# Designing a minibinder for a Klebsiella caspase family protein

This site asks a binder to pair with exposed strand backbone, cover aromatic and aliphatic side chains, and accommodate the charges around them. The target is a caspase family protein from Klebsiella, possibly just one domain of it.

Target sequence: EKRVALVIGNANYASTPALANPRNDAEDIAALLRELGFEVLLELDIDKRGMDLAFARFARAAQDADAALFYYAGHGIQREGRNFLMPV

Starting binder: QSKFSYLKNVKGVDLNGDGEDDVIELRFKAYTDKEAFSEVLSKEETDKIFALLEKPIEENKNEPEPEPFKDANGNIVEPKPQVKIYLLQ

Folding the sequences together gives this model.
Amino acid sequence: EKRVALVIGNANYASTPALANPRNDAEDIAALLRELGFEVLLELDIDKRGMDLAFARFARAAQDADAALFYYAGHGIQREGRNFLMPV
Amino acid sequence: QSKFSYLKNVKGVDLNGDGEDDVIELRFKAYTDKEAFSEVLSKEETDKIFALLEKPIEENKNEPEPEPFKDANGNIVEPKPQVKIYLLQ
């Protein structure tokens, strides 16, 4: 059984209020997921290009996975039923 | 073909109309509740994961307030701190 996860913690925003917790929370969830046997791609304070690359790596790792998990802590926007994540 | 091929449906969006993608839209087919997690992972593993999700996200109080984020029409868009966890199966 192959388990993969992408874990993103974005805290150090310039254009929106910076957040206190997401880096530490992401590190905590990544550590737990690794203990549970997940191959974890952990990203902290990544910009748009970094998030694009992270999702591409995640998609490749997930191709033959039995379970794939995505965790995000950071700013988001909900608008007309659509959900958007904000890069740093 | 990958059983998670819908991960390719994650796309950048130019929300403020400046010609550069600013945000990433989630279009995942995913489960977000404990019961669905427990069917893929054990209940014990699921309980551990969800226990970590109970932490609130806080803004730094002593930072200068940044300029509001605006969409292409000049409307103020208020981002909010969020935690999202998605089980893709």

All structures and outcomes here are model predictions, and real binding may differ. Each design makes one or two swaps in the parent, the best binder so far, and is compared with it. Residues belong to the binder unless identified as the target's.

## V83→L and K84→M

In the binder's third strand, V83 rests on target Y71 and K84 pairs its backbone with target Y72. The swaps are computed to be neutral. L83 also reaches target A73, and M84 adds packing on target Y72 and L85, but the extra coverage does not displace the parent.

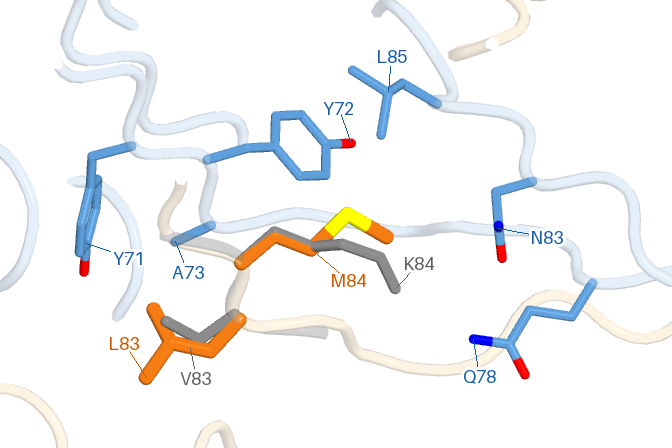
V83→L and K84→M beside target Y71, Y72, A73 and L85, with old side chains gray, new ones orange and target residues blue. Dashes in these pictures mark polar contacts in a single prediction; the description keeps to bonds found in a majority of the models.

## I24→V and V83→P

Loop residue I24 lies against target K48, M51 and F55 and hydrogen-bonds to the backbone of target L85; V83 contacts target Y71. No change is expected from this pair. V24 keeps the backbone bond but loses target F55, while P83 only grazes the target, suggesting that both lost contacts are dispensable.

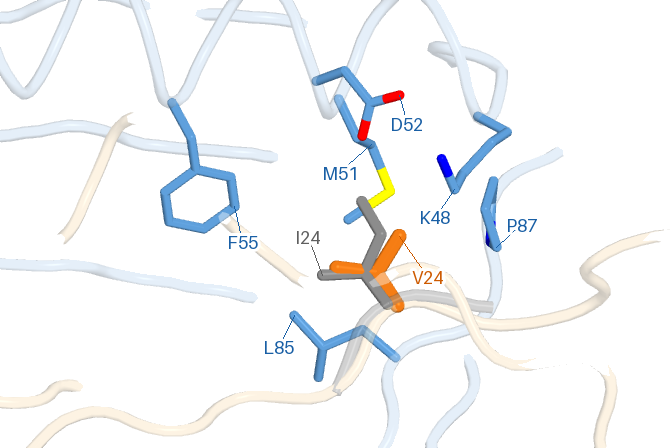
I24→V near target K48, M51, F55 and L85.

## K55→Q

K55, in the second helix, forms salt bridges with target D25 and D28. Neutralizing it is expected neither to help nor to hurt. Q55 finds no lasting partner, so the bridges probably contribute little, as is common when charges remain exposed to water.

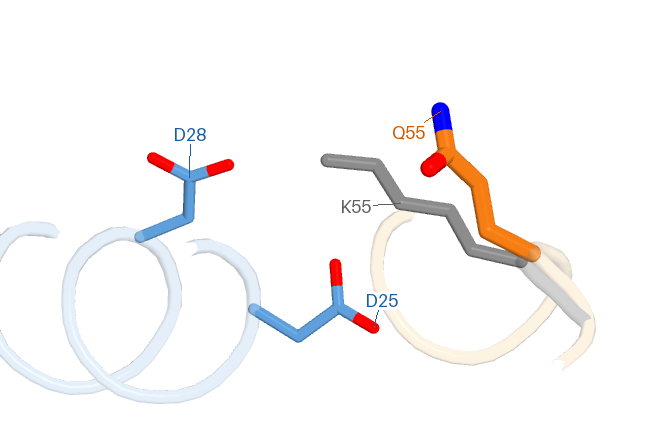
K55→Q near target D25 and D28.

## V10→Y and K48→I

Loop residue V10 touches target F55, and helical K48 leans on target L32. The computed effect is neutral. Y10 keeps its partner and adds hydrogen bonds to target D52, while I48 stays on target L32. The new bonds may merely replace bonds to water.

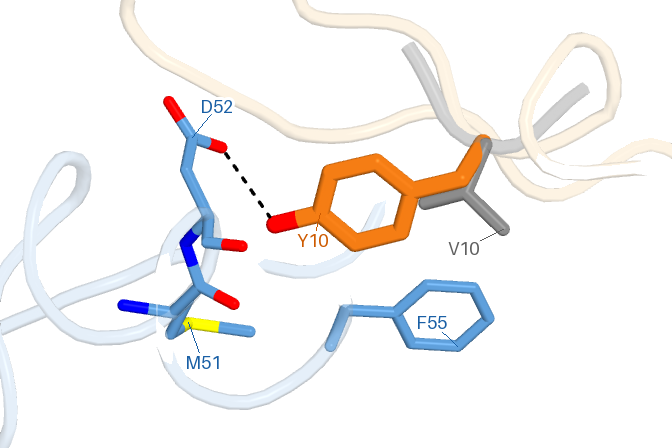
V10→Y beside target M51, D52 and F55.

## F4→I and L52→E

F4, near the N-terminus, covers target A62 and A68, and helical L52 sits among target D28, I29 and L32. This design is computed to be level with the parent. I4 loses steady contact, and E52 retains target I29 while bringing its negative charge near target D28. The contacts do not explain this tolerance.

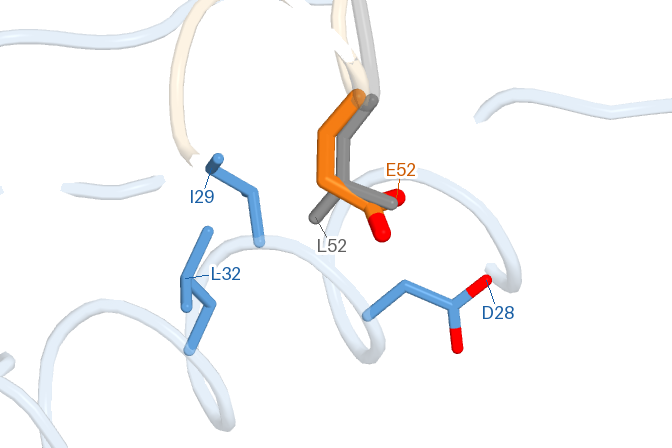
L52→E among target D28, I29 and L32.

## Y86→G and Q89→N

Strand residue Y86 meets target F70 through both ring and backbone, while terminal Q89 has no steady partner. The swaps are expected to make little difference. G86 preserves the backbone pairing and N89 stays free, which suggests the ring is expendable.

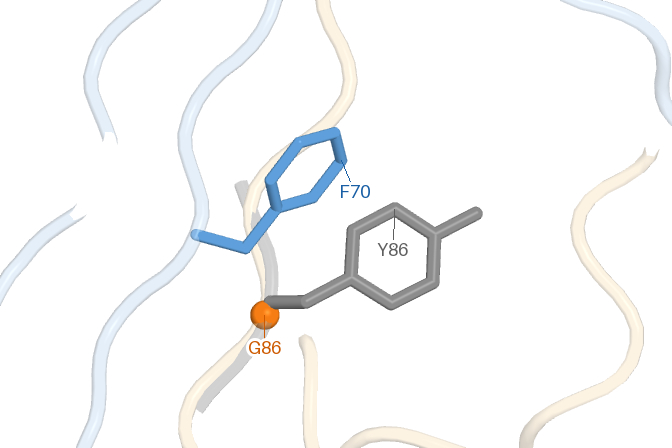
Y86→G next to target F70.

## L26→M and F69→W

Loop residue L26 pairs with the backbone of target N83 and touches target L85. F69, in the first strand, covers target I77 and M86. Again the computed result is neutral. M26 adds packing on target N83, while W69 keeps only target I77; gain and loss may cancel, or both may be minor.

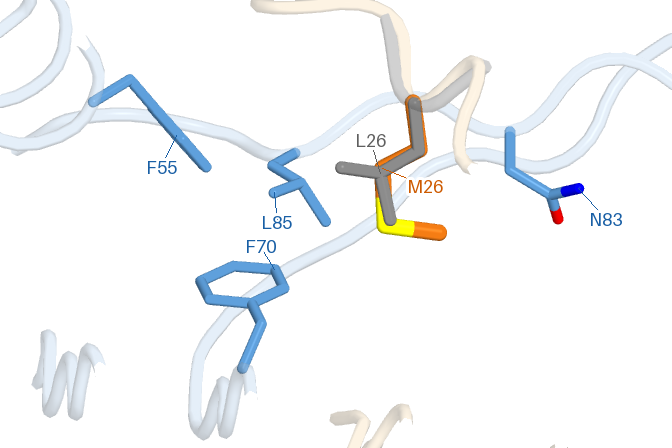
L26→M near target F55, F70, N83 and L85.

## R27→D and I85→L

Loop residue R27 has no steady target contact, and strand residue I85 lies on target L69 and Y71. The pair is computed to be favorable, and this design becomes the parent.

D27 remains unpartnered and L85 keeps only target Y71. F37 and L87 take up target L69, but they also do so in several neutral designs. The contacts therefore leave the gain unexplained, and neither swap can be credited alone.

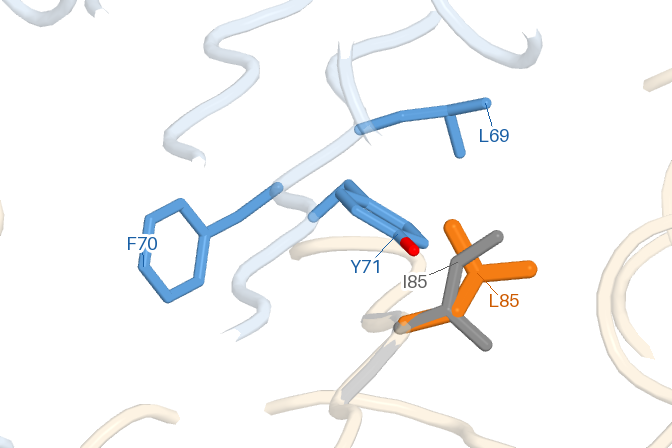
I85→L beside target L69, F70 and Y71.

## V23→A and E67→I

Both positions are in loops: V23 contacts target F84, and E67 brushes target S15. No shift is expected relative to the new parent. A23 only skims the surface and I67 makes no steady contact, so neither original side chain seems essential.

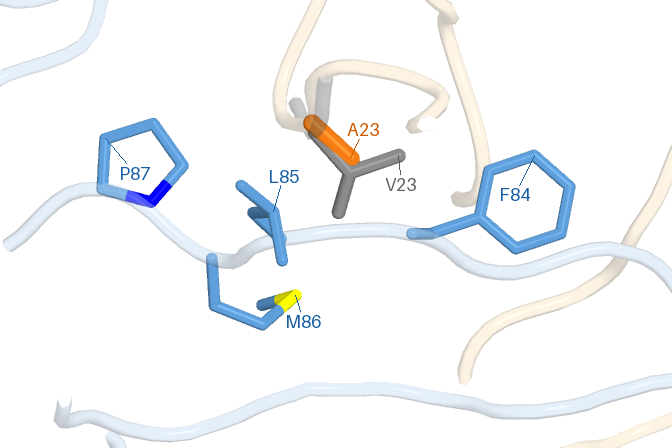
V23→A near target F84, L85, M86 and P87.

## F28→A

From its loop, F28 reaches the rings of target F55 and F70. Shortening it is expected to hurt, and the parent stays. A28 reaches neither ring, and nearby L26 and L88 lose contact with target L85 and F58, respectively. The phenylalanine probably fills out a hydrophobic cluster that a methyl group cannot support.

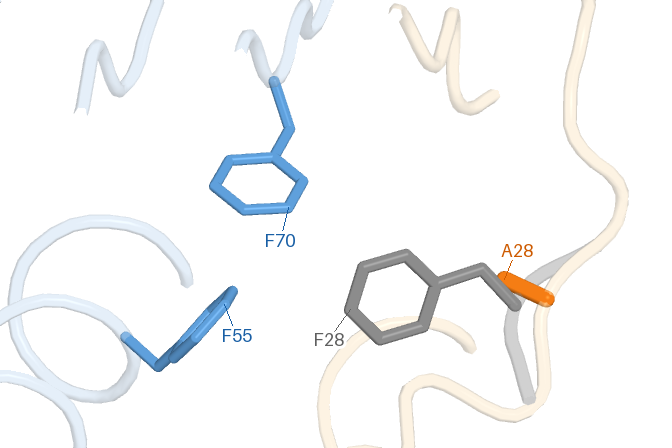
F28→A facing target F55 and F70.

## L7→I

Loop residue L7 nestles against target F58 and A59. Its isomer is computed to be equally suitable. I7 keeps the same partners, suggesting that this patch accepts either branching pattern.

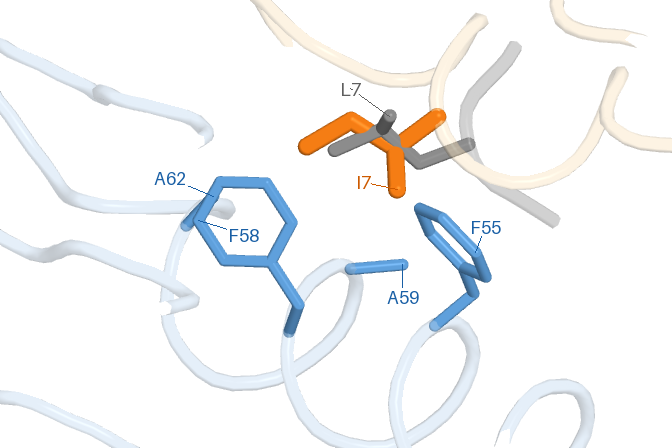
L7→I near target F55, F58, A59 and A62.

## K84→L

K84 holds target Y72 through backbone pairing. This swap is expected to leave things unchanged. L84 keeps the pairing and adds side-chain contact with that tyrosine. As with methionine earlier, extra hydrophobic surface brings no benefit, so the backbone is probably what matters.

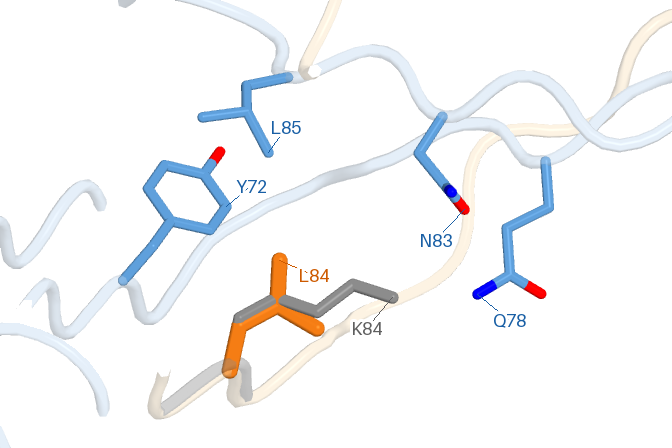
K84→L beside target Y72, Q78, N83 and L85.

## V10→P and E65→K

V10 rests on target F55, while E65, in another loop, just grazes target P17. Together the swaps are expected to help, and both pass into the new parent.

P10 keeps target F55, and K65 has no steady partner. Proline might stiffen its loop, or the charge reversal might improve longer-range electrostatics, but the contacts reveal no cause and the effects cannot be separated.

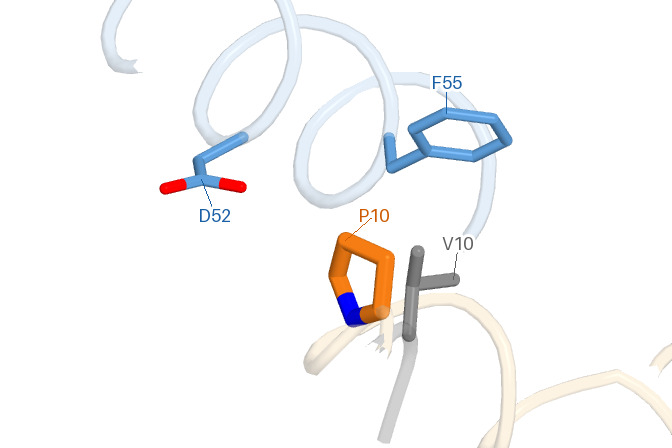
V10→P beside target D52 and F55.

## L88→I

At the end of the third strand, L88 fits against target F58, A68 and F70 and pairs with the backbone of target A68. The swap is computed to be unfavorable and is dropped. I88 retains all these partners, so lost contacts are not the explanation. Branching closer to the backbone may fit this spot less well.

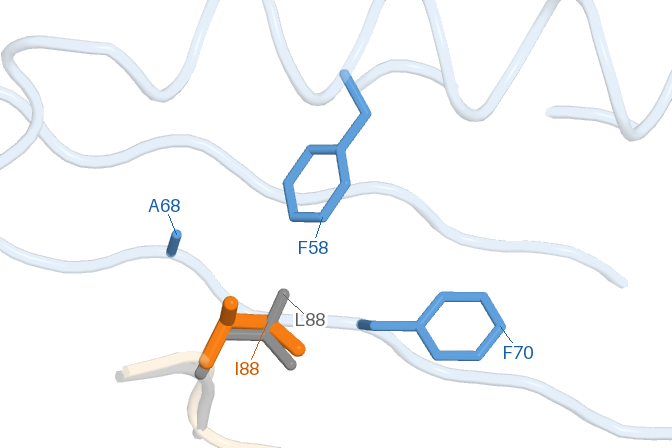
L88→I among target F58, A68 and F70.

## G12→A

G12 sits in a loop, at the edge of contact with target K48. Adding a methyl group is expected to hurt, so glycine stays. A12 is just as marginal a contact, and distant F69 loses target M86. The loop may need a backbone shape that glycine adopts more easily.

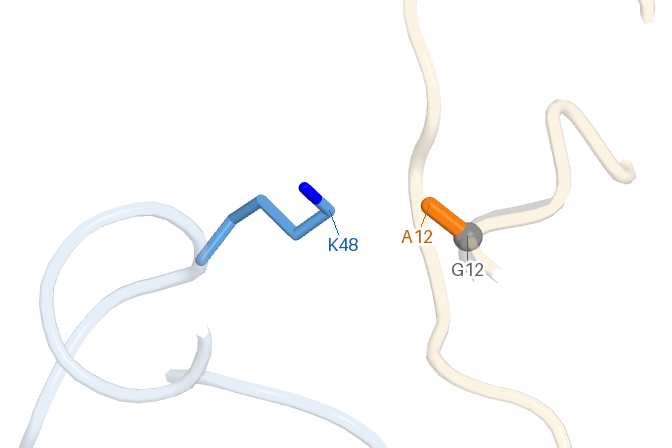
G12→A near target K48.

## F37→Y and L85→F

F37, in the first helix, contacts target L69, and strand residue L85 contacts target Y71. The computed outcome is a tie, leaving the parent in place. Y37 loses its contact while F85 spans both target residues, so one ring may simply take over from another.

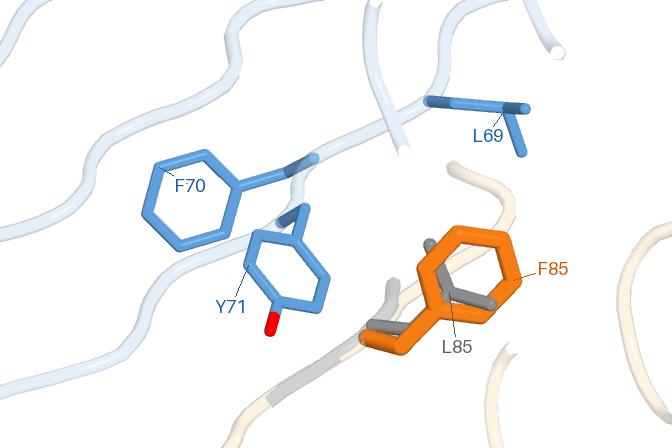
L85→F beside target L69, F70 and Y71.

## P56→A

P56 lies within the second helix, its backbone hydrogen-bonded to target N21. This swap is computed to be strongly favorable and is kept.

A56 now rests on target D25, E59 reaches target N21, and E63 reaches target L19. Proline lacks the amide hydrogen that a regular helix needs, so alanine probably lets this segment settle differently along the target. The gain comes even though E59 approaches the like charge of target D25 and K55 loses its salt bridge to target D28.

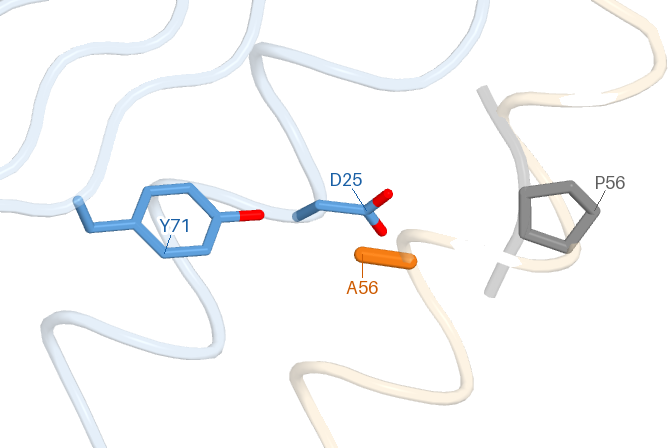
P56→A near target D25 and Y71, with the old binder laid onto the new pose.

## The resulting binder

The best design overall combines V10→P, R27→D, P56→A, E65→K and I85→L. It is computed to be far more favorable than the start, and its interface is predicted with confidence.

Final binder: QSKFSYLKNPKGVDLNGDGEDDVIELDFKAYTDKEAFSEVLSKEETDKIFALLEKAIEENKNEPKPEPFKDANGNIVEPKPQVKLYLLQ

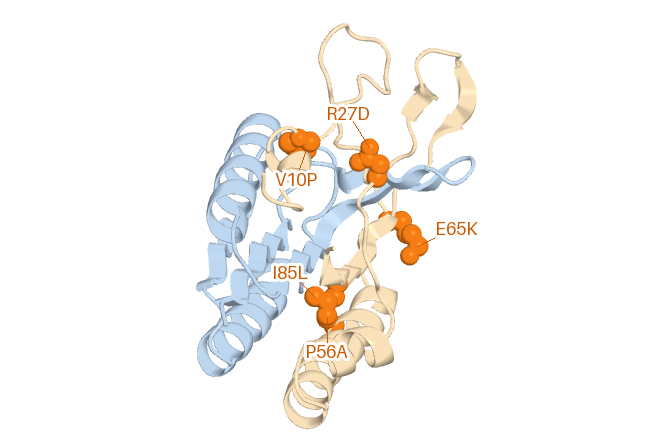
The final complex, with the target pale blue, the binder pale orange and side chains that differ from the start as orange spheres.

## What this target wants

The predictions favor a binder that pairs with the target's strands. Binder positions 80, 82, 84, 86 and 88 bond to the backbone of target G76, G74, Y72, F70 and A68, and positions 24 and 26 to target L85 and N83. Side chains at 84 and 86 can vary while that pairing holds.

The hydrophobic patch around target F55, F58 and F70 is more selective, favoring phenylalanine over alanine at binder 28 and leucine over isoleucine at 88. Binder 7 takes either aliphatic isomer. The second helix covers target I29, L32, L33 and L36, largely with I49 and L52, and fares much better with helix-friendly alanine than proline at 56. Glycine is preferred at 12. D27 with L85, and P10 with K65, are supported only as pairs.

Avoid shrinking F28, β-branching at 88, enlarging G12 or restoring proline at 56. Added contacts alone are a poor guide, since extra packing at 84 and new hydrogen bonds from position 10 bring no predicted gain in the designs that carry them.